# Antibody substitutions against a DUF2922 domain-containing protein

The antibody Fv covers a mixed surface on its target, a DUF2922 domain-containing protein. Helices present glutamates and a lysine among hydrophobic side chains, and a neighbouring strand offers backbone hydrogen bonds. All structures and outcomes here are computed predictions, plausible but untested by experiment.

Target sequence: MKEWKISFFNKDGVQDSMTISADTCPSIEEAATLVRSKLYPVAAELDEVNLPDTVASPVAKTLKSQHSVEITAITEVA

Starting design: VH: QITLKESGPTLVKPTQTLTLTCTFSGFSLADTLMLDSWIRQPPGKALEWLASILSPTVKYYNPSLKSRLTVTKDTSKNQVVLTMTNMDPVDTATYYCARNLGPYPAYWGQGTLVTVSS VL: DIQMTQSPSSLSTSVGDRVTITCRASQDVRKFVAWYQQKPGKAPKLLIYDATSLQSGVASRFSGSGSGTDFTFTISSLQPEDVATYFCQQVDSTAHTFGQGTKLEIK

A model of the two together, with the target as the first chain:
Amino acid sequence: MKEWKISFFNKDGVQDSMTISADTCPSIEEAATLVRSKLYPVAAELDEVNLPDTVASPVAKTLKSQHSVEITAITEVA
Amino acid sequence: QITLKESGPTLVKPTQTLTLTCTFSGFSLADTLMLDSWIRQPPGKALEWLASILSPTVKYYNPSLKSRLTVTKDTSKNQVVLTMTNMDPVDTATYYCARNLGPYPAYWGQGTLVTVSS
Amino acid sequence: DIQMTQSPSSLSTSVGDRVTITCRASQDVRKFVAWYQQKPGKAPKLLIYDATSLQSGVASRFSGSGSGTDFTFTISSLQPEDVATYFCQQVDSTAHTFGQGTKLEIK
């Protein structure tokens, strides 16, 4: 099990990160879901099933458009 | 109404592998990406977080127990499964599953006591 | 691992009293702290998340404050049903850790 660092800009434009464990690199959607869950737990709970399946990366798009939070990198921890 | 129920053996011998299943009712795991967690509590002691899982590939483990733990999520069965290897009497505890509110375990099962004894 | 140290370890007070429990993190955990209530034989119940936010369905006499390393949980007016053990938890780091608990009793 490898460790991965999810890097993101928060709503104030400050760089932040969180670390996760996965055998393979997490997808952008998985990373965005974890970041959104941590920063906005009530919003994440309310919105979890409301986006159409046809929208590519709906959580990442919502996170950026609604909260100004953007995933910048997902890197393996050495 | 979301409900969670832990199931599995209540008595395990030292060195054996424990497998616990958390079964969810009231919603479908296939329809959501939310963190779900396993937490244990030895009798009369503090809570200890074991693992959290978002997806089949994205998981968090307690670093002190990481080598002994595997967590999986089976959306077709609406279940989250914990496996813990090389059980020891110090692992005797009540084991809980929970659905998270963000990073916080928020909706808990009733727990299942697992005793590790010869 | 980030250690969460609760004070006091136990507390006995009267119905109607204000109760204060503190939790100190060994490192800055920002706002990522929760408080739980656990009654004997029951699973923990989430009361407070993000240091100050009240979970849905939780009575307004419960509150939380603090950020960084010092966190406080308060019951504004103790009720008989509040007899329980209370735990803090940090989730800022990967190794989510709980405090050792505070047992609350009524005199």
């Amino acid at each position: 099990m490898k460790e991965w660092k999810i890097s993101f800009f928060n709503k104030d434009g400050v760089q932040d990160s969180m670390t996760i464990s996965a055998d393979t690199c997490p997808s952008i959607e998985e990373a965005a879901t974890l970041v959104r869950s941590k920063l906005y737990p009530v919003a994440a709970e309310l919105d979890e099933v409301n986006l159409p399946d046809t929208v590519a990366s709906p959580v990442a798009k919502t996170l950026k458009s609604q909260h100004s939070v953007e995933i910048t990198a997902i890197t393996e921890v050495a | 109404q979301i409900t969670l129920k832990e199931s599995g053996p209540t008595l395990v011998k030292p060195t054996q592998t424990l497998t616990l299943t958390c079964t969810f009712s009231g919603f479908s795991l296939a329809d959501t990406l939310m963190l779900d967690s396993w937490i244990r509590q030895p009798p009369g002691k503090a809570l200890e977080w074991l693992a959290s899982i978002l997806s089949p590939t994205v998981k968090y483990y307690n670093p002190s127990l990481k080598s002994r733990l595997t967590v999986t999520k089976d959306t077709s069965k609406n279940q989250v499964v914990l496996t813990m290897t090389n059980m020891d009497p110090v692992d005797t505890a009540t084991y809980y599953c929970a659905r998270n509110l963000g990073p916080y375990p928020a909706y808990w099962g009733q727990g299942t006591l697992v005793t590790v004894s010869s | 691992d980030i250690q969460m140290t609760q004070s006091p370890s136990s507390l006995s007070t009267s119905v109607g009293d204000r109760v204060t429990i503190t939790c100190r993190a060994s490192q800055d955990v920002r706002k990522f702290v929760a408080w739980y209530q656990q009654k004997p034989g029951k699973a923990p119940k989430l009361l407070i998340y993000d240091a100050t936010s009240l979970q849905s369905g939780v009575a307004s006499r419960f509150s939380g404050s603090g950020s960084g390393t010092d966190f406080t949980f308060t019951i504004s007016s103790l009720q008989p049903e509040d007899v329980a053990t209370y735990f803090c938890q940090q989730v800022d780091s990967t190794a989510h850790t709980f405090g050792q608990g505070t047992k609350l009793e009524i005199k």

Binder residues carry HC (heavy chain) or LC (light chain); unprefixed residues belong to the target. Numbering is sequential along each chain and follows no antibody scheme.

Initially, HC CDR2 spans the strand at S21 and the helix around E30 and L34. HC CDR3 covers K38, P41 and E45, HC CDR1 reaches E48, and the LC meets D16, K38, P41 and V42. Each candidate is built on and compared with the template, the best design so far.

## HC L to N at position 54, LC F to L at position 32

The binder bearing these substitutions is predicted to hold the target far less well than the template. HC L54 originally rests against E30, T33 and L34, and LC F32 against K38. The candidate has no reliable pose, so lost hydrophobic packing is only an inference.

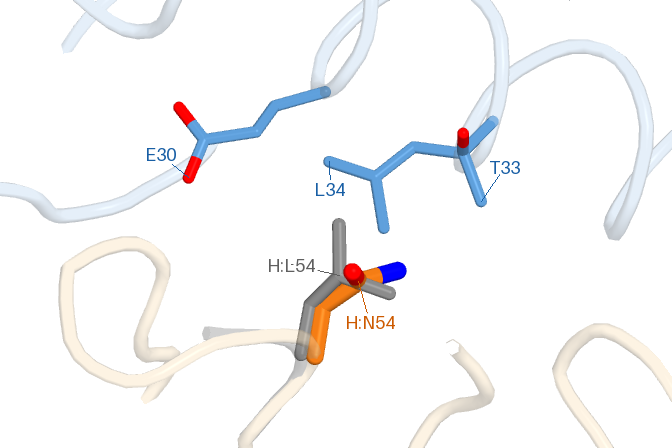
HC L to N at position 54, overlaid on the template's pose near E30, T33 and L34, with the old side chain gray, the new orange and the target blue. In every panel, a dashed line is a polar contact in that particular model; the discussion ignores those that don't recur across predictions.

## HC D to Q at position 31, HC L to V at position 101

On this prediction, the pair leaves binding about the same, and the template stays. HC Q31 gives up a marginal touch on E48. HC V101 keeps P41 but loses E45, while LC D50 gains P41 and HC M34 leaves E48. These shifts may offset one another.

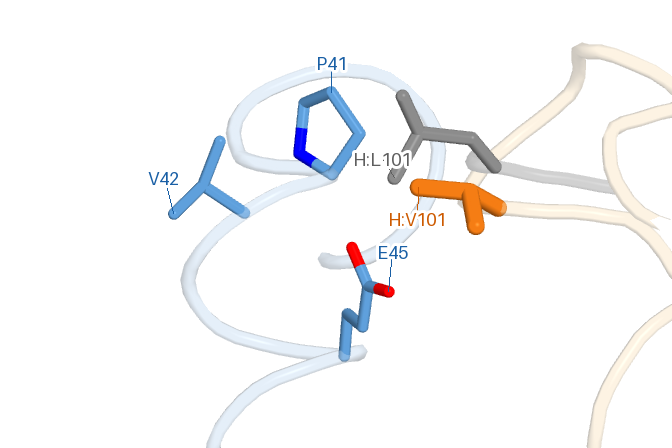
HC L to V at position 101, beside P41, V42 and E45.

## LC K to T at position 31

With threonine here, binding is likely to be comparable, so the template is unchanged. The lysine only grazes L39 and the threonine makes no lasting contact, suggesting a peripheral position.

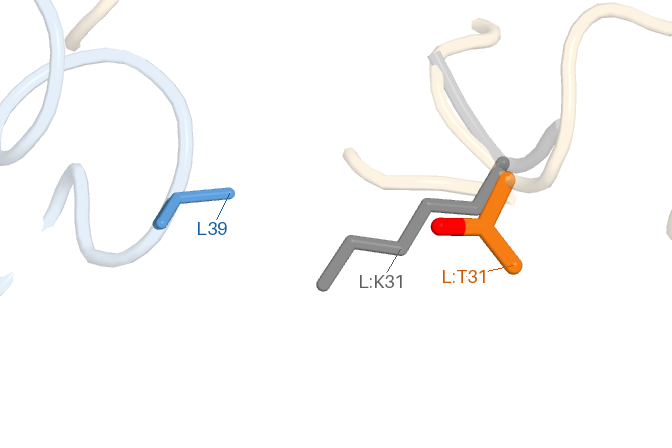
LC K to T at position 31, near L39.

## HC L to Y at position 101, LC D to Q at position 92

These substitutions make predicted binding far weaker. In the template, HC L101 lies against P41 and E45, while LC D92 holds K38 by a salt bridge and a backbone hydrogen bond. Added bulk or lost charge could matter, but the candidate cannot be placed confidently.

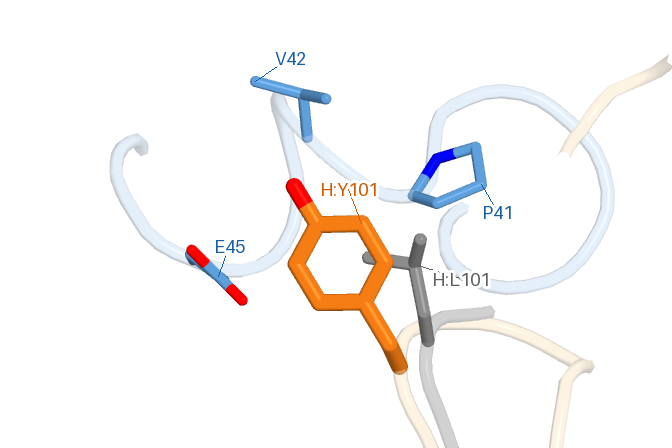
HC L to Y at position 101, with P41, V42 and E45.

## HC S to K at position 55

The binder carrying this lysine is expected to bind less well than the template. HC S55 hydrogen-bonds to E30, and the lysine's placement is uncertain. Despite its complementary charge, it may be too long for a site that suits a short hydroxyl group.

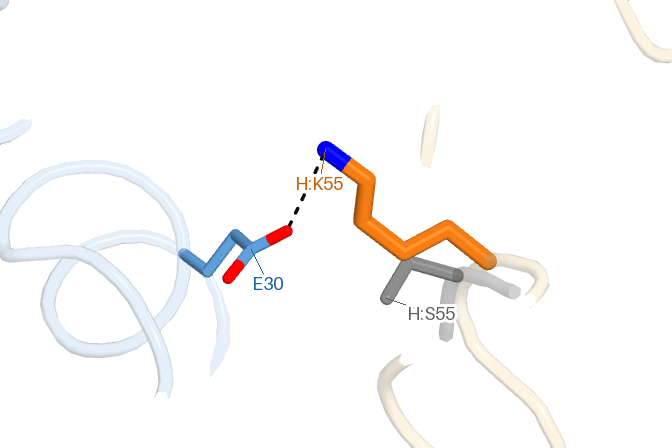
HC S to K at position 55, beside E30.

## HC L to F at position 33, HC L to V at position 54

As modelled, these changes would weaken binding. HC L33 originally just brushes T33, while HC L54 covers E30, T33 and L34. Valine may fall short of that helix, but no dependable pose emerges and neither change is tested alone.

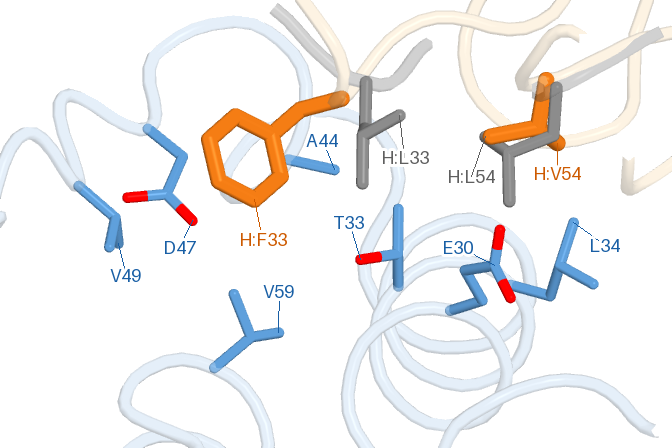
HC L to F at position 33 and L to V at position 54, with target residues including E30, T33 and L34.

## HC L to F at position 35, Y to F at position 60 and G to D at position 102

If all three are made, binding is likely to be much poorer. In the template, HC L35 and HC Y60 meet L34, and HC G102 skims S37 and P41. Aspartate could crowd that close approach, though the uncertain pose leaves the cause open.

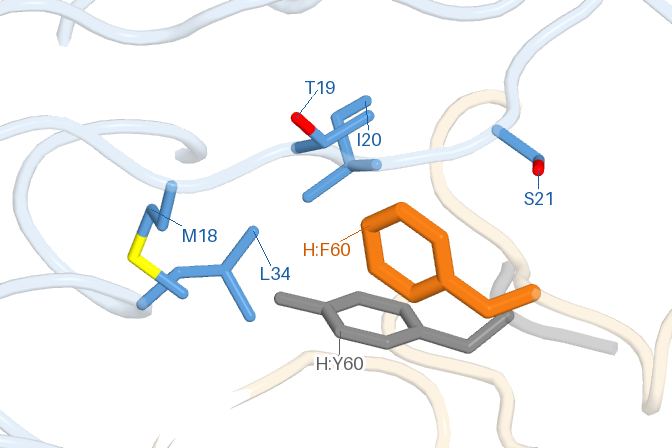
HC Y to F at position 60, overlaid on the template's pose near M18, T19, I20, S21 and L34.

## HC A to K at position 106

This lysine makes computed binding far stronger, and the candidate becomes the template. Alanine has no steady contact, whereas HC K106 forms a salt bridge with E45. Its length and positive charge probably explain the gain. HC F27 also settles against E48.

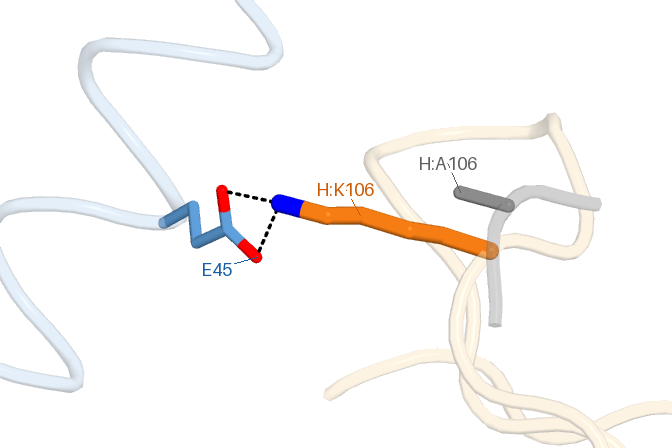
HC A to K at position 106, with E45.

## HC M to T at position 34, HC P to F at position 103

The binder with both substitutions is predicted to bind better than the template, and both are carried forward. HC T34 keeps the contact with E48. Where proline meets only K38, HC F103 spreads across M18, L34, S37 and K38, plausibly filling a hydrophobic patch between strand and helix.

HC T57 and HC K59 gain backbone hydrogen bonds with D23 and S21, respectively, although HC L35 leaves L34 and HC T32 loses its hydrogen bond to E48. Neither substitution can take sole credit.

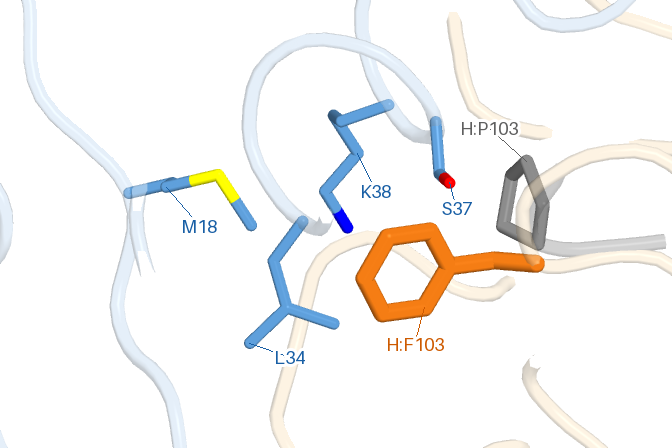
HC P to F at position 103, among M18, L34, S37 and K38.

## HC D to K at position 31, HC Y to G at position 107, LC D to Y at position 92

On this prediction, the combination strengthens binding, and it becomes the template. HC K31 reaches D53, where aspartate has no stable contact. HC G107 gives up tyrosine's hydrogen bond and packing with E45, while LC Y92 retains the backbone hydrogen bond to K38. A less negative binder may suit this acidic surface, but individual contributions are unresolved.

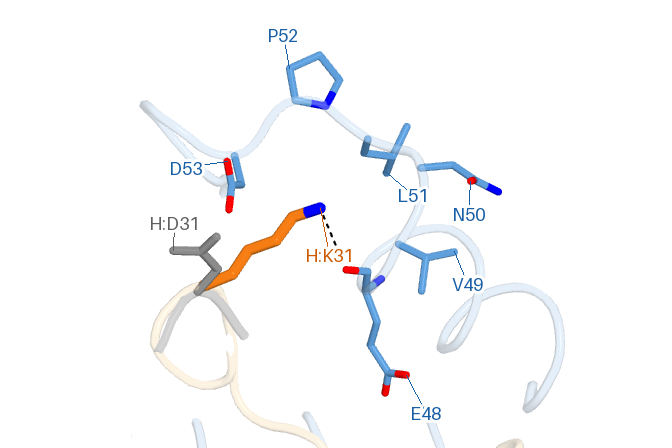
HC D to K at position 31, beside the target stretch from E48 to D53.

## HC Y to F at position 60

With this substitution alone, binding is likely to be similar, and the template keeps tyrosine. Phenylalanine preserves packing on I20 and S21 and adds L34, suggesting that the hydroxyl is dispensable.

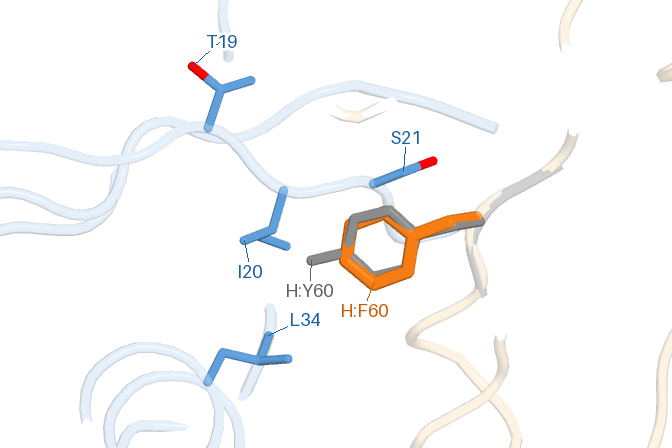
HC Y to F at position 60, with T19, I20, S21 and L34.

## HC S to K at position 55, LC F to Y at position 32

Together these make modelled binding far weaker. HC K55 trades serine's hydrogen bond for a salt bridge with E30, and LC Y32 stays against K38. However, HC L33 and HC L54 lose E30, and HC K59 loses a backbone hydrogen bond to S21. Lysine may disturb its neighbours, consistent with its earlier result alone.

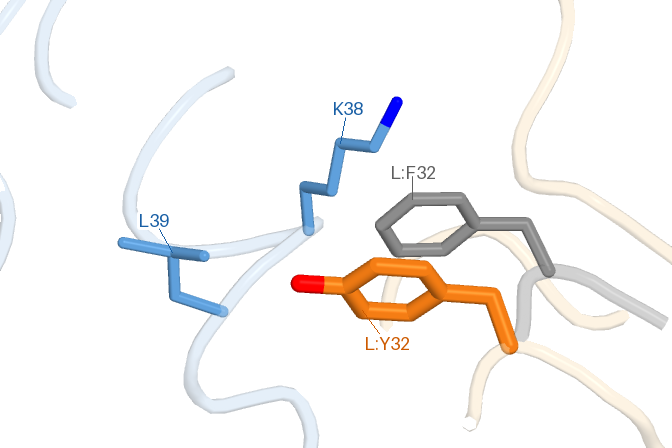
LC F to Y at position 32, near K38 and L39.

## HC V to A at position 58, HC G to I at position 102

This candidate is expected to bind far less well than the template. HC V58 originally contacts E30 and L34, and HC G102 lightly touches S37 and P41. Alanine may leave a gap and isoleucine may clash, but there is no trustworthy pose to support either explanation.

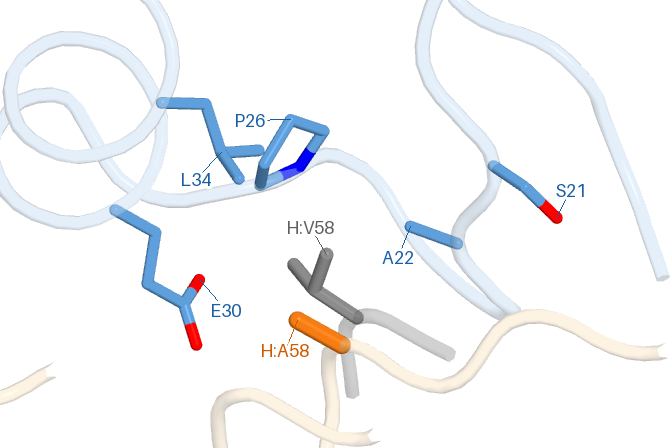
HC V to A at position 58, overlaid on the template's pose near P26, E30 and L34.

## HC L to R at position 33, Y to W at position 61 and R to Y at position 99

As computed, these substitutions would weaken binding greatly. HC R33 exchanges packing on E30 for glancing contacts, and HC Y99 loses arginine's salt bridge to E45. HC W61 keeps M1 and adds D23, but HC F27 and HC T34 leave E48. The losses at the glutamates probably outweigh that addition.

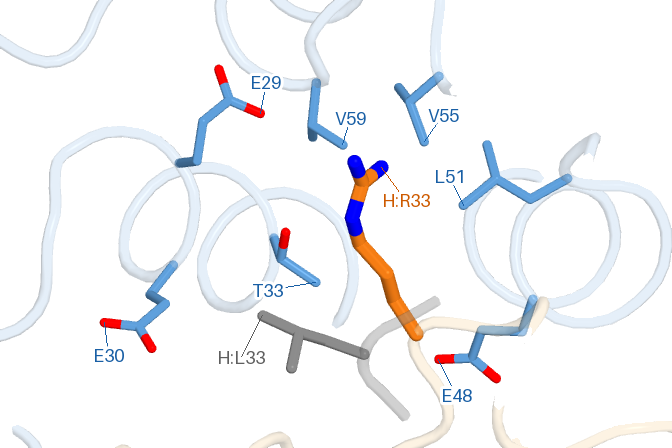
HC L to R at position 33, with target residues including E29, E30, E48 and L51.

## HC T to Y at position 57, HC F to V at position 103, LC F to W at position 32

If these are made, binding is likely to be far poorer. HC Y57 loses the backbone pairing with D23, and HC K59 loses its bonds to S21. HC V103 no longer reaches M18 or L34. New hydrogen bonds from HC V103 and LC W32 to the helix backbone apparently cannot compensate.

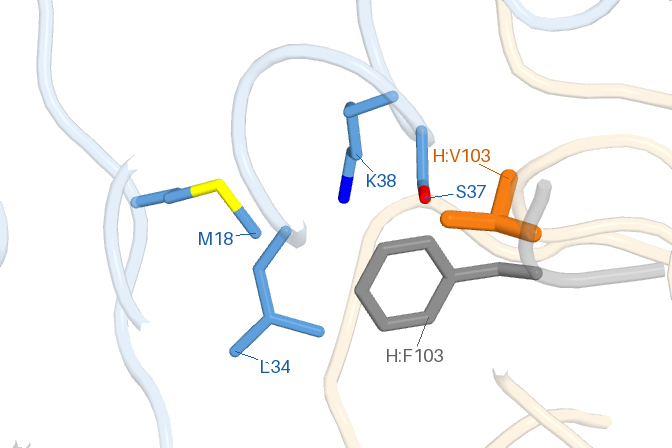
HC F to V at position 103, among M18, L34, S37 and K38.

## HC L to Y at position 101

Tyrosine here makes predicted binding weaker, so leucine stays. HC Y101 adds V42 to the contacts with P41 and E45, but LC Y49 loses V42, HC T32 leaves E48, and HC R99 loses its salt bridge to E45. The larger ring seems to displace useful neighbours.

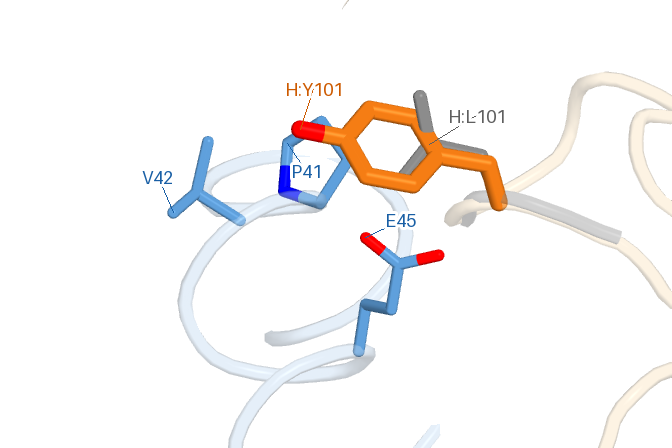
HC L to Y at position 101, beside P41, V42 and E45.

## The resulting design and the target's preferences

The best design is predicted to bind far better than the start. It carries HC K31, HC T34, HC F103, HC K106, HC G107 and LC Y92.

Final design: VH: QITLKESGPTLVKPTQTLTLTCTFSGFSLAKTLTLDSWIRQPPGKALEWLASILSPTVKYYNPSLKSRLTVTKDTSKNQVVLTMTNMDPVDTATYYCARNLGFYPKGWGQGTLVTVSS VL: DIQMTQSPSSLSTSVGDRVTITCRASQDVRKFVAWYQQKPGKAPKLLIYDATSLQSGVASRFSGSGSGTDFTFTISSLQPEDVATYFCQQVYSTAHTFGQGTKLEIK

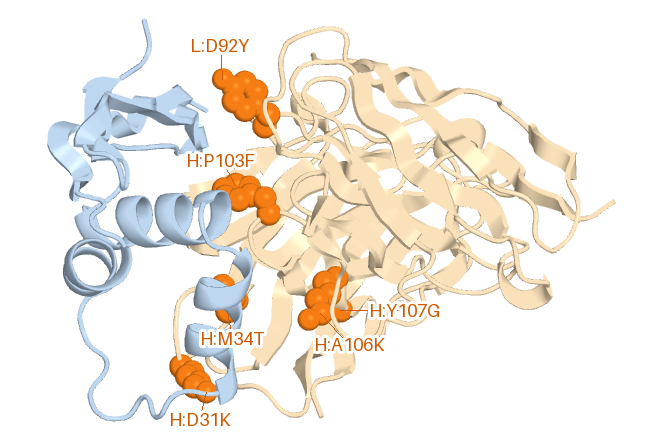
The whole final complex, with the target pale blue, the binder pale orange and side chains that differ from the start as orange spheres.

The predictions favor positive side chains at E45, supplied by HC R99 and HC K106, the latter being the only gain isolated to one substitution. They also favor hydrophobic cover around L34, from aromatic HC F103 and aliphatic HC L54 and HC V58, although that evidence comes from combined changes.

Along the strand, the favored arrangement keeps the backbones of HC T57 and HC K59 paired with D23 and S21, with either tyrosine or phenylalanine at HC position 60. Small, polar HC S55 serves E30, HC CDR1 covers E48 and D53, and LC F32 and LC Y92 hold K38.

The predictions argue against lysine at HC position 55 and tyrosine at HC position 101, and less directly against replacing HC G102. An added contact appears to be worth little when it costs the packing, salt bridges or backbone pairing around it.